The target was a phage tail assembly protein, and the binder was an antibody Fv with paired heavy-chain and light-chain variable domains.

Target sequence: MPLKPLLLNKKTFTFRDGQSVELHEPTLFQLQKANKAGDDVAQIKSLLFDCTMGELDERFLNGLPLEEFERLAKLVSEFRGIDSKNLDRV

Starting design: VH: EVQLVQSGAEVKKPGESLKISCQAFGYTFTDNNIEWIRQMPGQGLEWIGLIDPEESDTNYNENFKGQATLSADKSSSTAYLQWSSLKASDTAMYFCARKPNYVTSTNILDYWGQGTMVTVSS VL: DVVMTQTPLSLPVTPGEPASISCTSGQSLLNYNGDNLLHWYLQKPGQSPKLLIYKASDRASGVPDRFSGSGSGTDFTLKISRVEAEDVGVYFCSQSLQNPFTFGQGTKLEIK

This is the structural model for those sequences.
Amino acid sequence: MPLKPLLLNKKTFTFRDGQSVELHEPTLFQLQKANKAGDDVAQIKSLLFDCTMGELDERFLNGLPLEEFERLAKLVSEFRGIDSKNLDRV
Amino acid sequence: EVQLVQSGAEVKKPGESLKISCQAFGYTFTDNNIEWIRQMPGQGLEWIGLIDPEESDTNYNENFKGQATLSADKSSSTAYLQWSSLKASDTAMYFCARKPNYVTSTNILDYWGQGTMVTVSS
Amino acid sequence: DVVMTQTPLSLPVTPGEPASISCTSGQSLLNYNGDNLLHWYLQKPGQSPKLLIYKASDRASGVPDRFSGSGSGTDFTLKISRVEAEDVGVYFCSQSLQNPFTFGQGTKLEIK
């Protein structure tokens, strides 16, 4: 029987006004997609979109106060620490 | 064995258009971005833009928007740079290059095409 | 645009001696991961550029140990411990933090 997909770990992020959103860990595909998005901010936006199932879209993110965006950016940067170089090398 | 093979040198007159090809070998074309860089005679490098060949999504240097157009053909594993209405100042070596997917959070260019010399003169 | 400034622009070196190239950026190149998005390319005569060092200090595959990169934030250095004849060419630093990606003017290394 084929293997089933693993459930993705998730965490909650709360904005300064009390609204919240769930972020799930990205799949390998989502990380590779973010890697193709361009500069550093574009990659962060790509991850925020995918990790929130589309709730944090570009329109919403572009309207955030800078301090709130930076809080999100630091949170998703831990996902970008995953390096796929071993996959490319084999 | 990753290789990018570009179309041959071109001599153009001002006002003519340009289309350079960049054919990819030795990897899955749609997995990695193709980026375009030009080098003015005897001088430095200017980034033109990038394309994600899977989605045909592009990002341009704002200085070249309206002049440069990037495209890709998945079936031939080929990326294209088009340049409208050439000027003498567009005389340069034009390179395509690959963005690898093994180094996260950075935009590096690990394989470059051989370059296409474009000379624009009246 | 992030301005990248290299010094020197011309670097004559006797074979076997060390060489050092400086690159400064108009703003910090650290990203949120703490990585310096500063890279070095070598363009040998008549060839296309080749990646030499990425993220300030990581050698690309096949690059000899005599090449090393250092620095953080805005000030970076490429060092060649013992220059060989095959090292002749133009060295470029580049940044990939912010669109448009930009390059230094290049440092031409020549053997004398």
């Amino acid at each position: 029987m084929p293997l089933k997909p693993l459930l993705l770990n998730k965490k909650t992020f709360t904005f300064r006004d009390g609204q919240s959103v769930e972020l799930h860990e990205p799949t390998l595909f989502q990380l590779q997609k973010a890697n193709k998005a361009g500069d550093d901010v574009a990659q962060i936006k790509s991850l925020l979109f995918d990790c929130t199932m589309g709730e944090l879209d570009e329109r919403f993110l572009n309207g955030l106060p800078l301090e709130e965006f930076e809080r999100l950016a630091k949170l998703v940067s831990e996902f970008r620490g995953i390096d796929s170089k071993n996959l490319d090398r084999v | 064995e990753v290789q990018l093979v570009q179309s041959g040198a071109e001599v153009k007159k001002p006002g003519e258009s340009l289309k350079i090809s960049c054919q990819a070998f030795g990897y899955t074309f749609t997995d990695n971005n193709i980026e375009w860089i030009r080098q003015m005679p005897g001088q430095g490098l200017e980034w033109i833009g990038l394309i994600d060949p899977e989605e045909s999504d592009t990002n341009y240097n704002e200085n070249f928007k309206g002049q440069a157009t990037l495209s890709a053909d998945k079936s031939s594993s080929t990326a294209y740079l088009q340049w409208s209405s050439l000027k003498a100042s567009d005389t340069a070596m034009y390179f395509c290059a690959r963005k690898p997917n093994y180094v996260t959070s950075t935009n590096i260019l690990d394989y470059w095409g051989q370059g296409t010399m474009v000379t624009v003169s009246s | 645009d992030v301005v990248m400034t290299q010094t020197p622009l011309s670097l004559p070196v006797t074979p076997g001696e060390p060489a050092s190239i400086s690159c400064t950026s108009g703003q910090s190149l650290l990203n949120y991961n703490g990585d310096n998005l500063l890279h070095w390319y070598l363009q040998k005569p008549g060839q296309s550029p080749k990646l030499l060092i990425y993220k300030a200090s990581d050698r690309a595959s096949g690059v000899p140990d005599r090449f090393s990169g250092s620095g953080s934030g805005t000030d970076f250095t490429l060092k060649i411990s013992r220059v060989e004849a095959e090292d002749v060419g133009v060295y470029f630093c580049s940044q990939s933090l912010q669109n448009p990606f930009t390059f230094g003017q290049g440092t031409k290394l020549e053997i004398k």

The site was a mostly helical surface broken by a short loop at Gly38 and Asp39. It mixed charged residues, such as Lys36, Asp40 and Arg80, with hydrophobic ones, such as Ile44 and Leu47. Residues are numbered sequentially along each chain.

All structures and binding effects described here were computed rather than measured. Each round altered the parent, the best design up to that point.

## Round 1: E55D

Heavy-chain E55D shortened a CDR-H2 glutamate that had no steady target contact. The modeled complex suggested much looser binding, and the parent was kept. The variant could not be placed reliably on the target, a result the contacts did not explain.

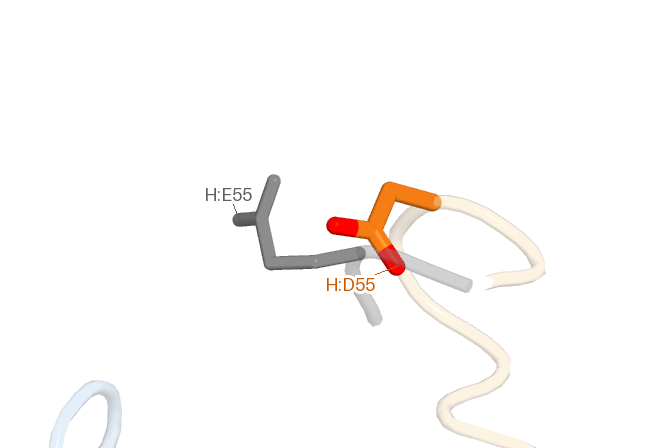
Heavy-chain E55D, with no target residue near enough to draw; close-ups show old side chains in gray, new ones in orange and target residues in blue. These views use one predicted model apiece and draw its polar contacts as dashes; a bond that most other predictions lack is treated as absent in the text.

## Round 2: D52E

Heavy-chain D52E lengthened a CDR-H2 aspartate that lay against target Lys36 in a salt bridge. The change seemed to hurt predicted binding badly and was dropped. No dependable complex emerged. Since the charge was preserved, the salt bridge probably required aspartate's shorter reach.

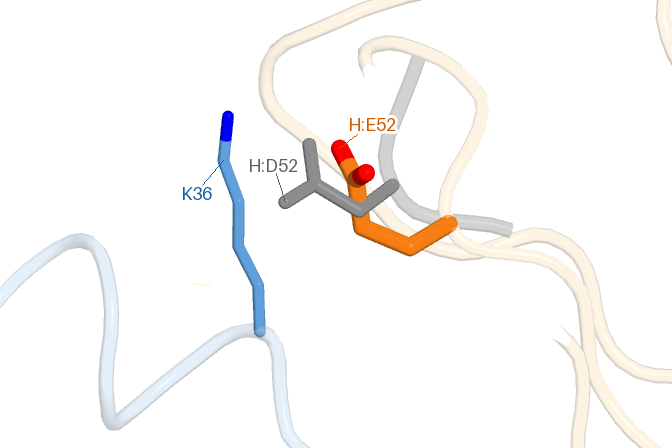
Heavy-chain D52E beside target Lys36.

## Round 3: N33F

Light-chain N33F replaced a CDR-L1 asparagine that rested on target Ser77 and hydrogen-bonded to its backbone and to target Arg80. The variant showed a loss in predicted affinity, so the parent stood. The ring met target Ile44, Ser77 and Arg80, and light-chain Tyr32 reached target Phe69, but this packing apparently did not repay the lost hydrogen bonds.

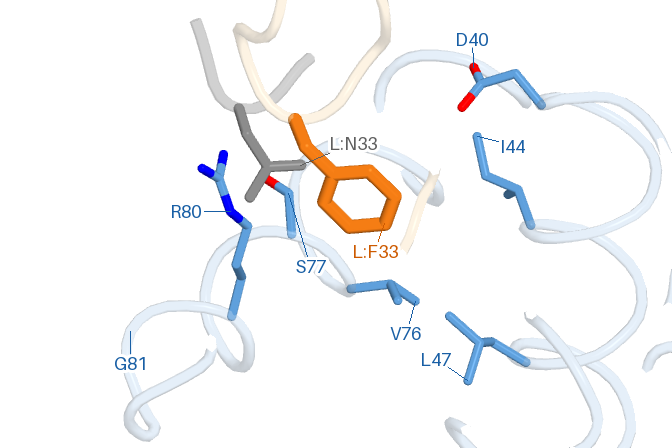
Light-chain N33F among target Ile44, Leu47, Ser77 and Arg80.

## Round 4: D31N, N33F, D52E, F101L

Heavy-chain D31N, N33F and D52E were combined with light-chain F101L. Heavy-chain Asp31 had grazed target Lys36, Asn33 had lain against that lysine and hydrogen-bonded to its backbone, and Asp52 had paired with its charge. Light-chain Phe101 had rested on target Asp39.

Introducing the set sharply decreased predicted affinity, and it was discarded. The binding mode became uncertain. D52E, damaging alone, could have sufficed, so the others could not be judged.

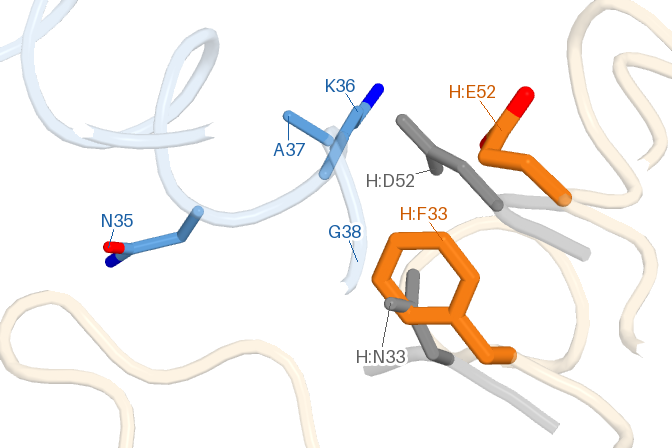
Heavy-chain N33F and D52E near target Asn35, Lys36 and Ala37.

## Round 5: K99S, Y102N, T106S, N31K

Heavy-chain K99S, Y102N and T106S accompanied light-chain N31K. In CDR-H3, Tyr102 had leaned on target Asp88, while Lys99 and Thr106 had brushed target Asn35 and Gln43, respectively. Light-chain Asn31 had skimmed target Asp40 and Arg80.

Modeling suggested far looser binding, and the parent remained. No trustworthy pose was found. Smaller side chains may have undermined CDR-H3, or the new lysine may have repelled target Arg80.

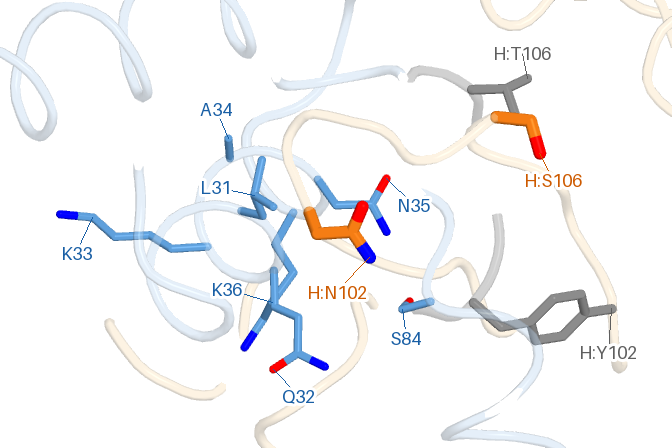
Heavy-chain Y102N and T106S overlaid on the parent's pose, near target Leu31, Asn35, Lys36 and Ser84.

## Round 6: N31S

Light-chain N31S shrank the CDR-L1 asparagine that lightly touched target Asp40 and Arg80. The change seemed to help predicted binding, and the variant became the parent.

The serine itself only grazed target Asp40. However, the light-chain Tyr32 backbone gained a hydrogen bond to that residue, and heavy-chain Asn59 gained one to the target Ala37 backbone. Light-chain Asn33 lost its bond to target Arg80. The smaller side chain probably let the loop settle differently.

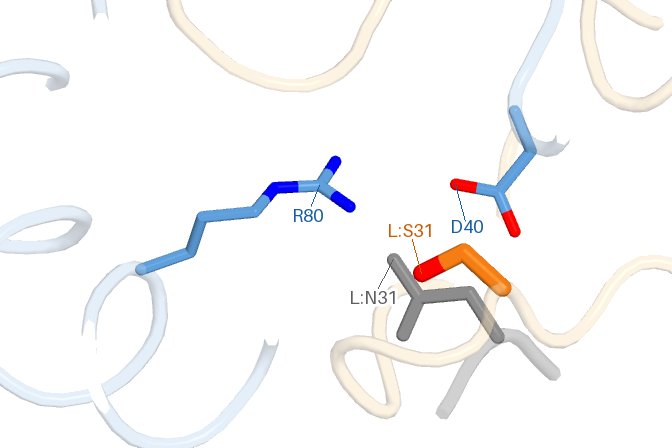
Light-chain N31S beside target Asp40 and Arg80.

## Round 7: N101T

Heavy-chain N101T altered a CDR-H3 residue in glancing contact with target Asn35. Predicted affinity was about level with the parent's, and the substitution was not kept. Threonine made the same faint contact, suggesting that either small polar residue fitted. Heavy-chain Tyr102 gained a backbone-to-backbone hydrogen bond with target Asp88, without evident benefit.

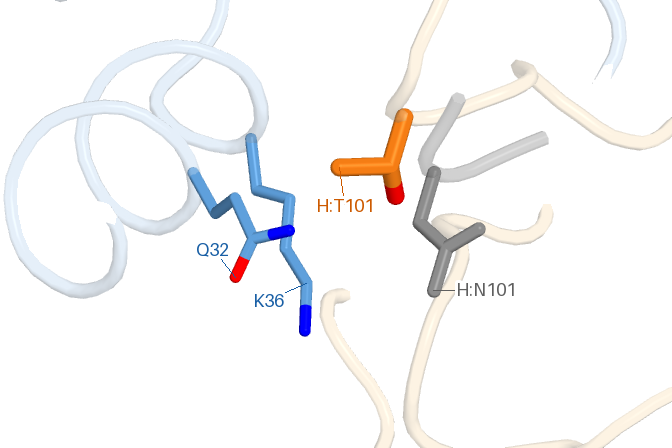
Heavy-chain N101T near target Gln32 and Lys36.

## Round 8: N32H, L97P, N99D, F101S

Heavy-chain N32H was joined by light-chain L97P, N99D and F101S. Heavy-chain Asn32 had brushed target Lys36. In CDR-L3, Leu97 had lain against target Asp40 with their backbones hydrogen-bonded, the Asn99 backbone had bonded to target Asp39, and Phe101 had rested on that same aspartate.

These substitutions greatly decreased computed affinity and were rejected. The complex could not be modeled with confidence. Proline may have distorted the bonding backbone, and the added carboxylate may have repelled the target's aspartates, but neither effect was isolated.

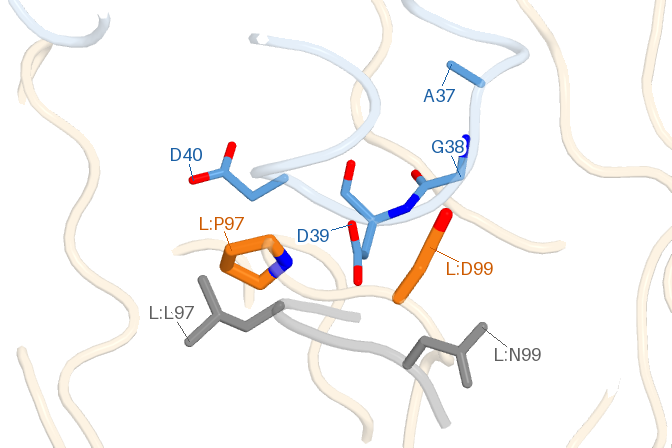
Light-chain L97P and N99D overlaid on the parent's pose, beside target Gly38, Asp39 and Asp40.

## Round 9: F101Y

Light-chain F101Y added a hydroxyl to the ring lying on target Asp39. The modeled complex suggested essentially unchanged binding, so phenylalanine stayed. Tyrosine preserved the packing and hydrogen-bonded to the backbone of target Gly38 and Asp39. Those bonds perhaps only offset the cost of stripping water from the polar groups.

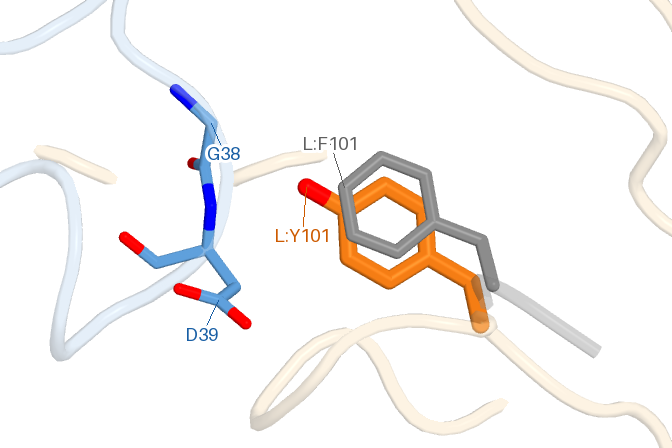
Light-chain F101Y beside target Gly38 and Asp39.

## Round 10: D52V, N59D, T104I, L97R

Heavy-chain D52V, N59D and T104I came with light-chain L97R. Heavy-chain Asp52 had formed the salt bridge to target Lys36, Asn59 had bonded to the target Ala37 backbone, and Thr104 had touched target Asn35 and bonded to target Asp88. Light-chain Leu97 had held target Asp40 through packing and a backbone bond.

The combination seemed to hurt predicted binding severely and was set aside. It yielded no reliable pose. Removing the salt bridge was a plausible cause, though the other substitutions could have contributed.

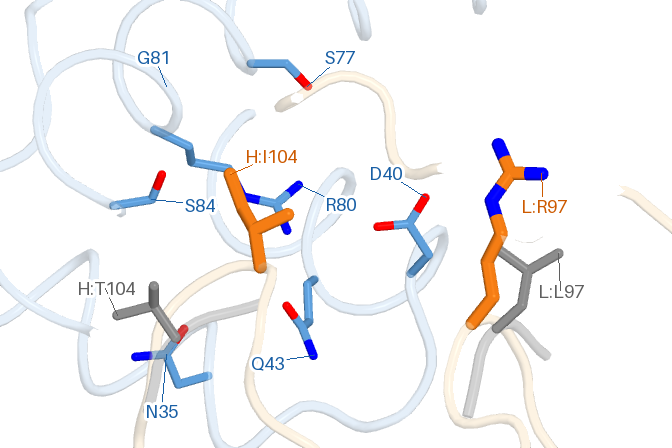
Heavy-chain T104I and light-chain L97R overlaid on the parent's pose, with target Asn35, Asp40 and Arg80.

## Round 11: T30I

Heavy-chain T30I replaced a CDR-H1 threonine whose backbone hydrogen-bonded to target Lys36. The variant showed near parity in predicted affinity, and the parent was retained. Isoleucine kept the bond, as expected of a main-chain contact. A new salt bridge from heavy-chain Glu54 to target Lys36 brought no clear advantage.

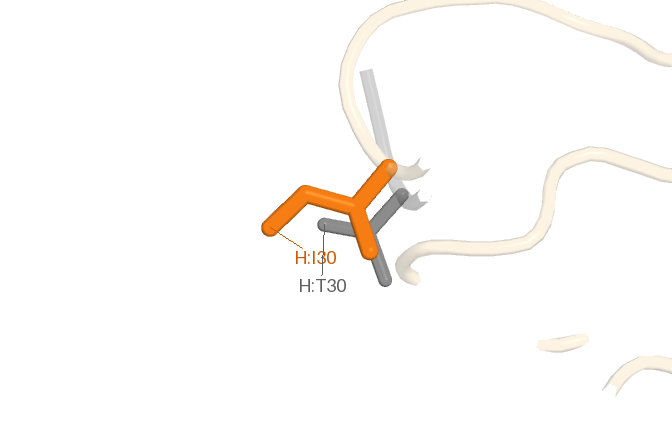
Heavy-chain T30I, with no target residue close enough to be shown.

## Round 12: T30Q, D31Q, T104Y, N99H

Heavy-chain T30Q, D31Q and T104Y were made with light-chain N99H. Heavy-chain Thr30 had bonded to target Lys36 through its backbone, Asp31 had grazed that lysine, and Thr104 had contacted target Asn35 and Asp88. The light-chain Asn99 backbone had bonded to target Asp39.

Together they decreased predicted affinity and were not adopted. Both glutamines preserved the old contacts, and the histidine kept its backbone bond while resting on target Gly38 and Asp39. The tyrosine lay against target Ile82, Ser84 and Leu87, with a backbone bond to target Arg89. Thr104's bond to target Asp88 was gone, as was heavy-chain Asn59's to target Ala37. The added bulk may have shifted the fit, but no single substitution could be blamed.

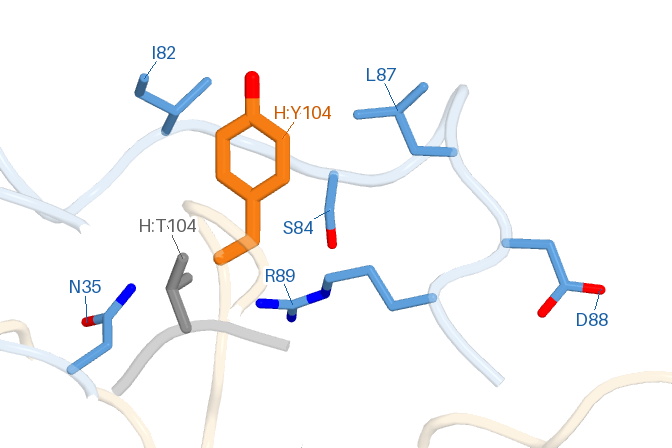
Heavy-chain T104Y among target Ile82, Ser84, Leu87, Asp88 and Arg89.

## Round 13: F101N

Light-chain F101N exchanged the ring on target Asp39 for a small amide. Modeling suggested looser binding, and the parent stood. Asparagine found no steady contact, and heavy-chain Asn59 lost its bond to target Ala37, although heavy-chain Asn107 gained one to target Gln43. The amide was probably too small to replace the ring's surface.

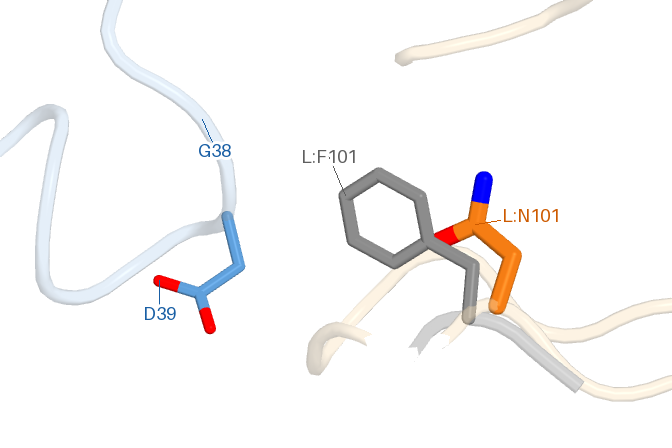
Light-chain F101N near target Gly38 and Asp39.

## Round 14: N33K

Heavy-chain N33K replaced the asparagine that lay against target Lys36 and bonded to its backbone. The change seemed to hurt predicted binding greatly and was dropped. The variant's position on the target was unresolved. A long, positive side chain would likely both crowd and repel the target lysine.

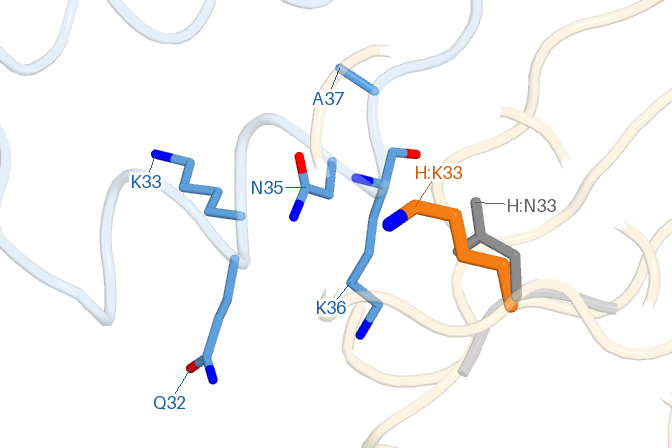
Heavy-chain N33K overlaid on the parent's pose, near target Asn35, Lys36 and Ala37.

## Round 15: N33F

Light-chain N33F was tried again, now beside Ser31, in a parent whose Asn33 merely rested on target Arg80. The variant showed a gain in predicted affinity and became the parent.

The ring lay against target Ile44, Leu47, Ser77 and Arg80, and its backbone bonded to that arginine. Light-chain Tyr32 settled on target Asp40 and light-chain Asp35 formed a salt bridge with target Arg80, while heavy-chain Asn59 lost its bond to target Ala37.

Only N31S distinguished this background from that of round 3. The asparagine now had no hydrogen bonds to forfeit, and the smaller neighbor probably let the ring reach further into the hydrophobic patch.

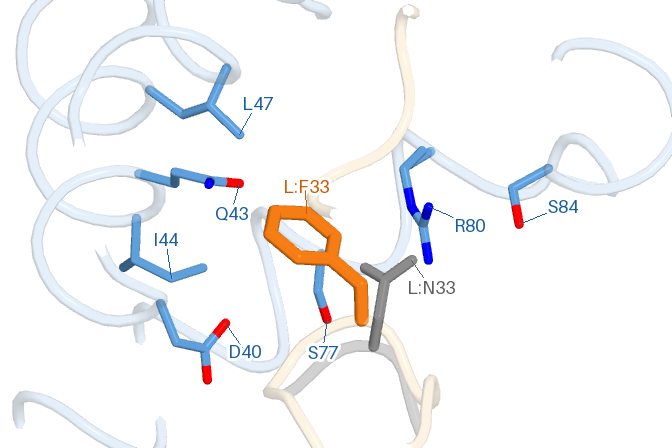
Light-chain N33F among target Ile44, Leu47, Ser77 and Arg80.

## Round 16: F101G

Light-chain F101G removed the side chain resting on target Asp39. This greatly decreased computed affinity and was rejected. No credible pose remained. Glycine probably left a gap and made CDR-L3 more flexible, consistent with a larger penalty than asparagine's.

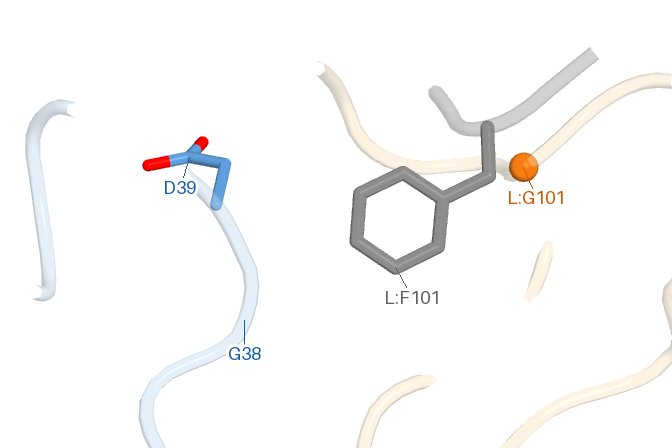
Light-chain F101G near target Gly38 and Asp39.

## Round 17: T104D, T106P, A60F, Q98S

Heavy-chain T104D and T106P were combined with light-chain A60F and Q98S. In this parent, heavy-chain Thr104 had lain against target Ser84 and Asp88, and Thr106 had brushed target Asn35. Light-chain Gln98 had grazed target Asp39, and Ala60 had no steady contact.

The modeled complex suggested tighter binding, and all four were carried forward. The aspartate lay against target Arg80, the serine still grazed target Asp39, and neither the proline nor the phenylalanine made steady contact. The heavy-chain Ser105 backbone gained a bond to target Asn35, while heavy-chain Lys99 and Asn101 lost bonds to that residue and light-chain Asp35 lost its salt bridge. An acid may have suited the arginine, and proline may have stiffened CDR-H3, but the credit could not be divided.

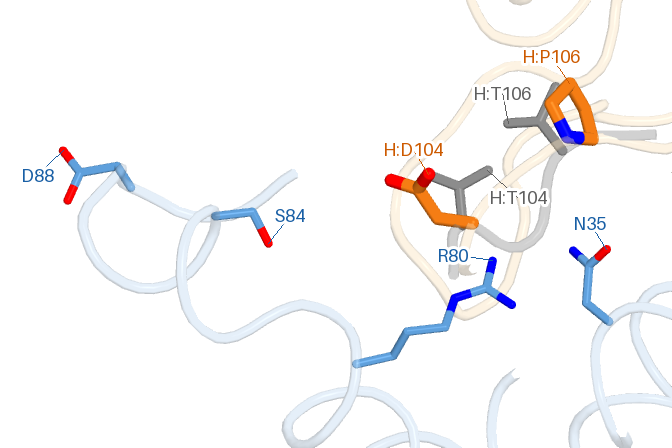
Heavy-chain T104D and T106P near target Asn35, Arg80, Ser84 and Asp88.

## What the target favored

The round 17 design was the best overall, with much stronger predicted binding than the start and a confidently modeled interface. It carried heavy-chain T104D and T106P and light-chain N31S, N33F, A60F and Q98S.

Final design: VH: EVQLVQSGAEVKKPGESLKISCQAFGYTFTDNNIEWIRQMPGQGLEWIGLIDPEESDTNYNENFKGQATLSADKSSSTAYLQWSSLKASDTAMYFCARKPNYVDSPNILDYWGQGTMVTVSS VL: DVVMTQTPLSLPVTPGEPASISCTSGQSLLSYFGDNLLHWYLQKPGQSPKLLIYKASDRFSGVPDRFSGSGSGTDFTLKISRVEAEDVGVYFCSQSLSNPFTFGQGTKLEIK

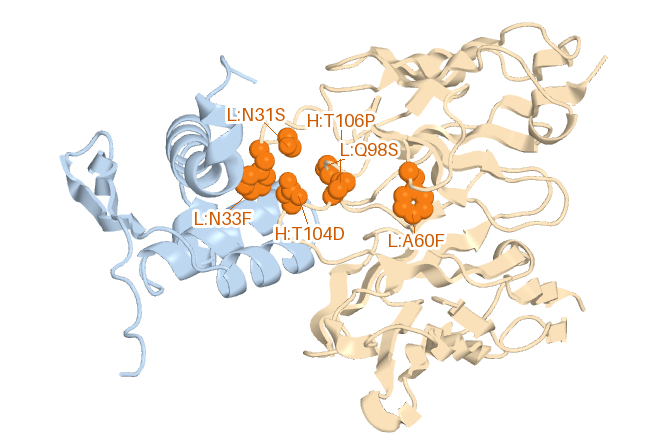
The final complex, with the target in pale blue, the binder in pale orange and side chains differing from the start as orange spheres.

Around target Lys36, the predictions favored short polar side chains: heavy-chain Asp52 for the salt bridge and Asn33 for the bond to the lysine's backbone. Heavy-chain position 30 contributed through its backbone and tolerated isoleucine. Nearby in the final model, heavy-chain Lys99 and Ser105 bonded to target Asn35, and Asn59 to target Ala37.

At the target's acidic turn, they favored an aromatic ring at light-chain 101, either phenylalanine or tyrosine, with light-chain Leu97 and Asn99 supplying backbone bonds to target Asp40 and Asp39.

On the helical face around target Ile44, Leu47, Phe69 and Ser77, they favored light-chain Tyr32 and Phe33, the latter only with the small Ser31 alongside. Heavy-chain Asp104 sat against target Arg80, although its separate contribution was untested.

The predictions argued against lengthening heavy-chain Asp52, placing lysine at heavy-chain 33, removing the ring at light-chain 101 and, for reasons the contacts did not reveal, shortening heavy-chain Glu55.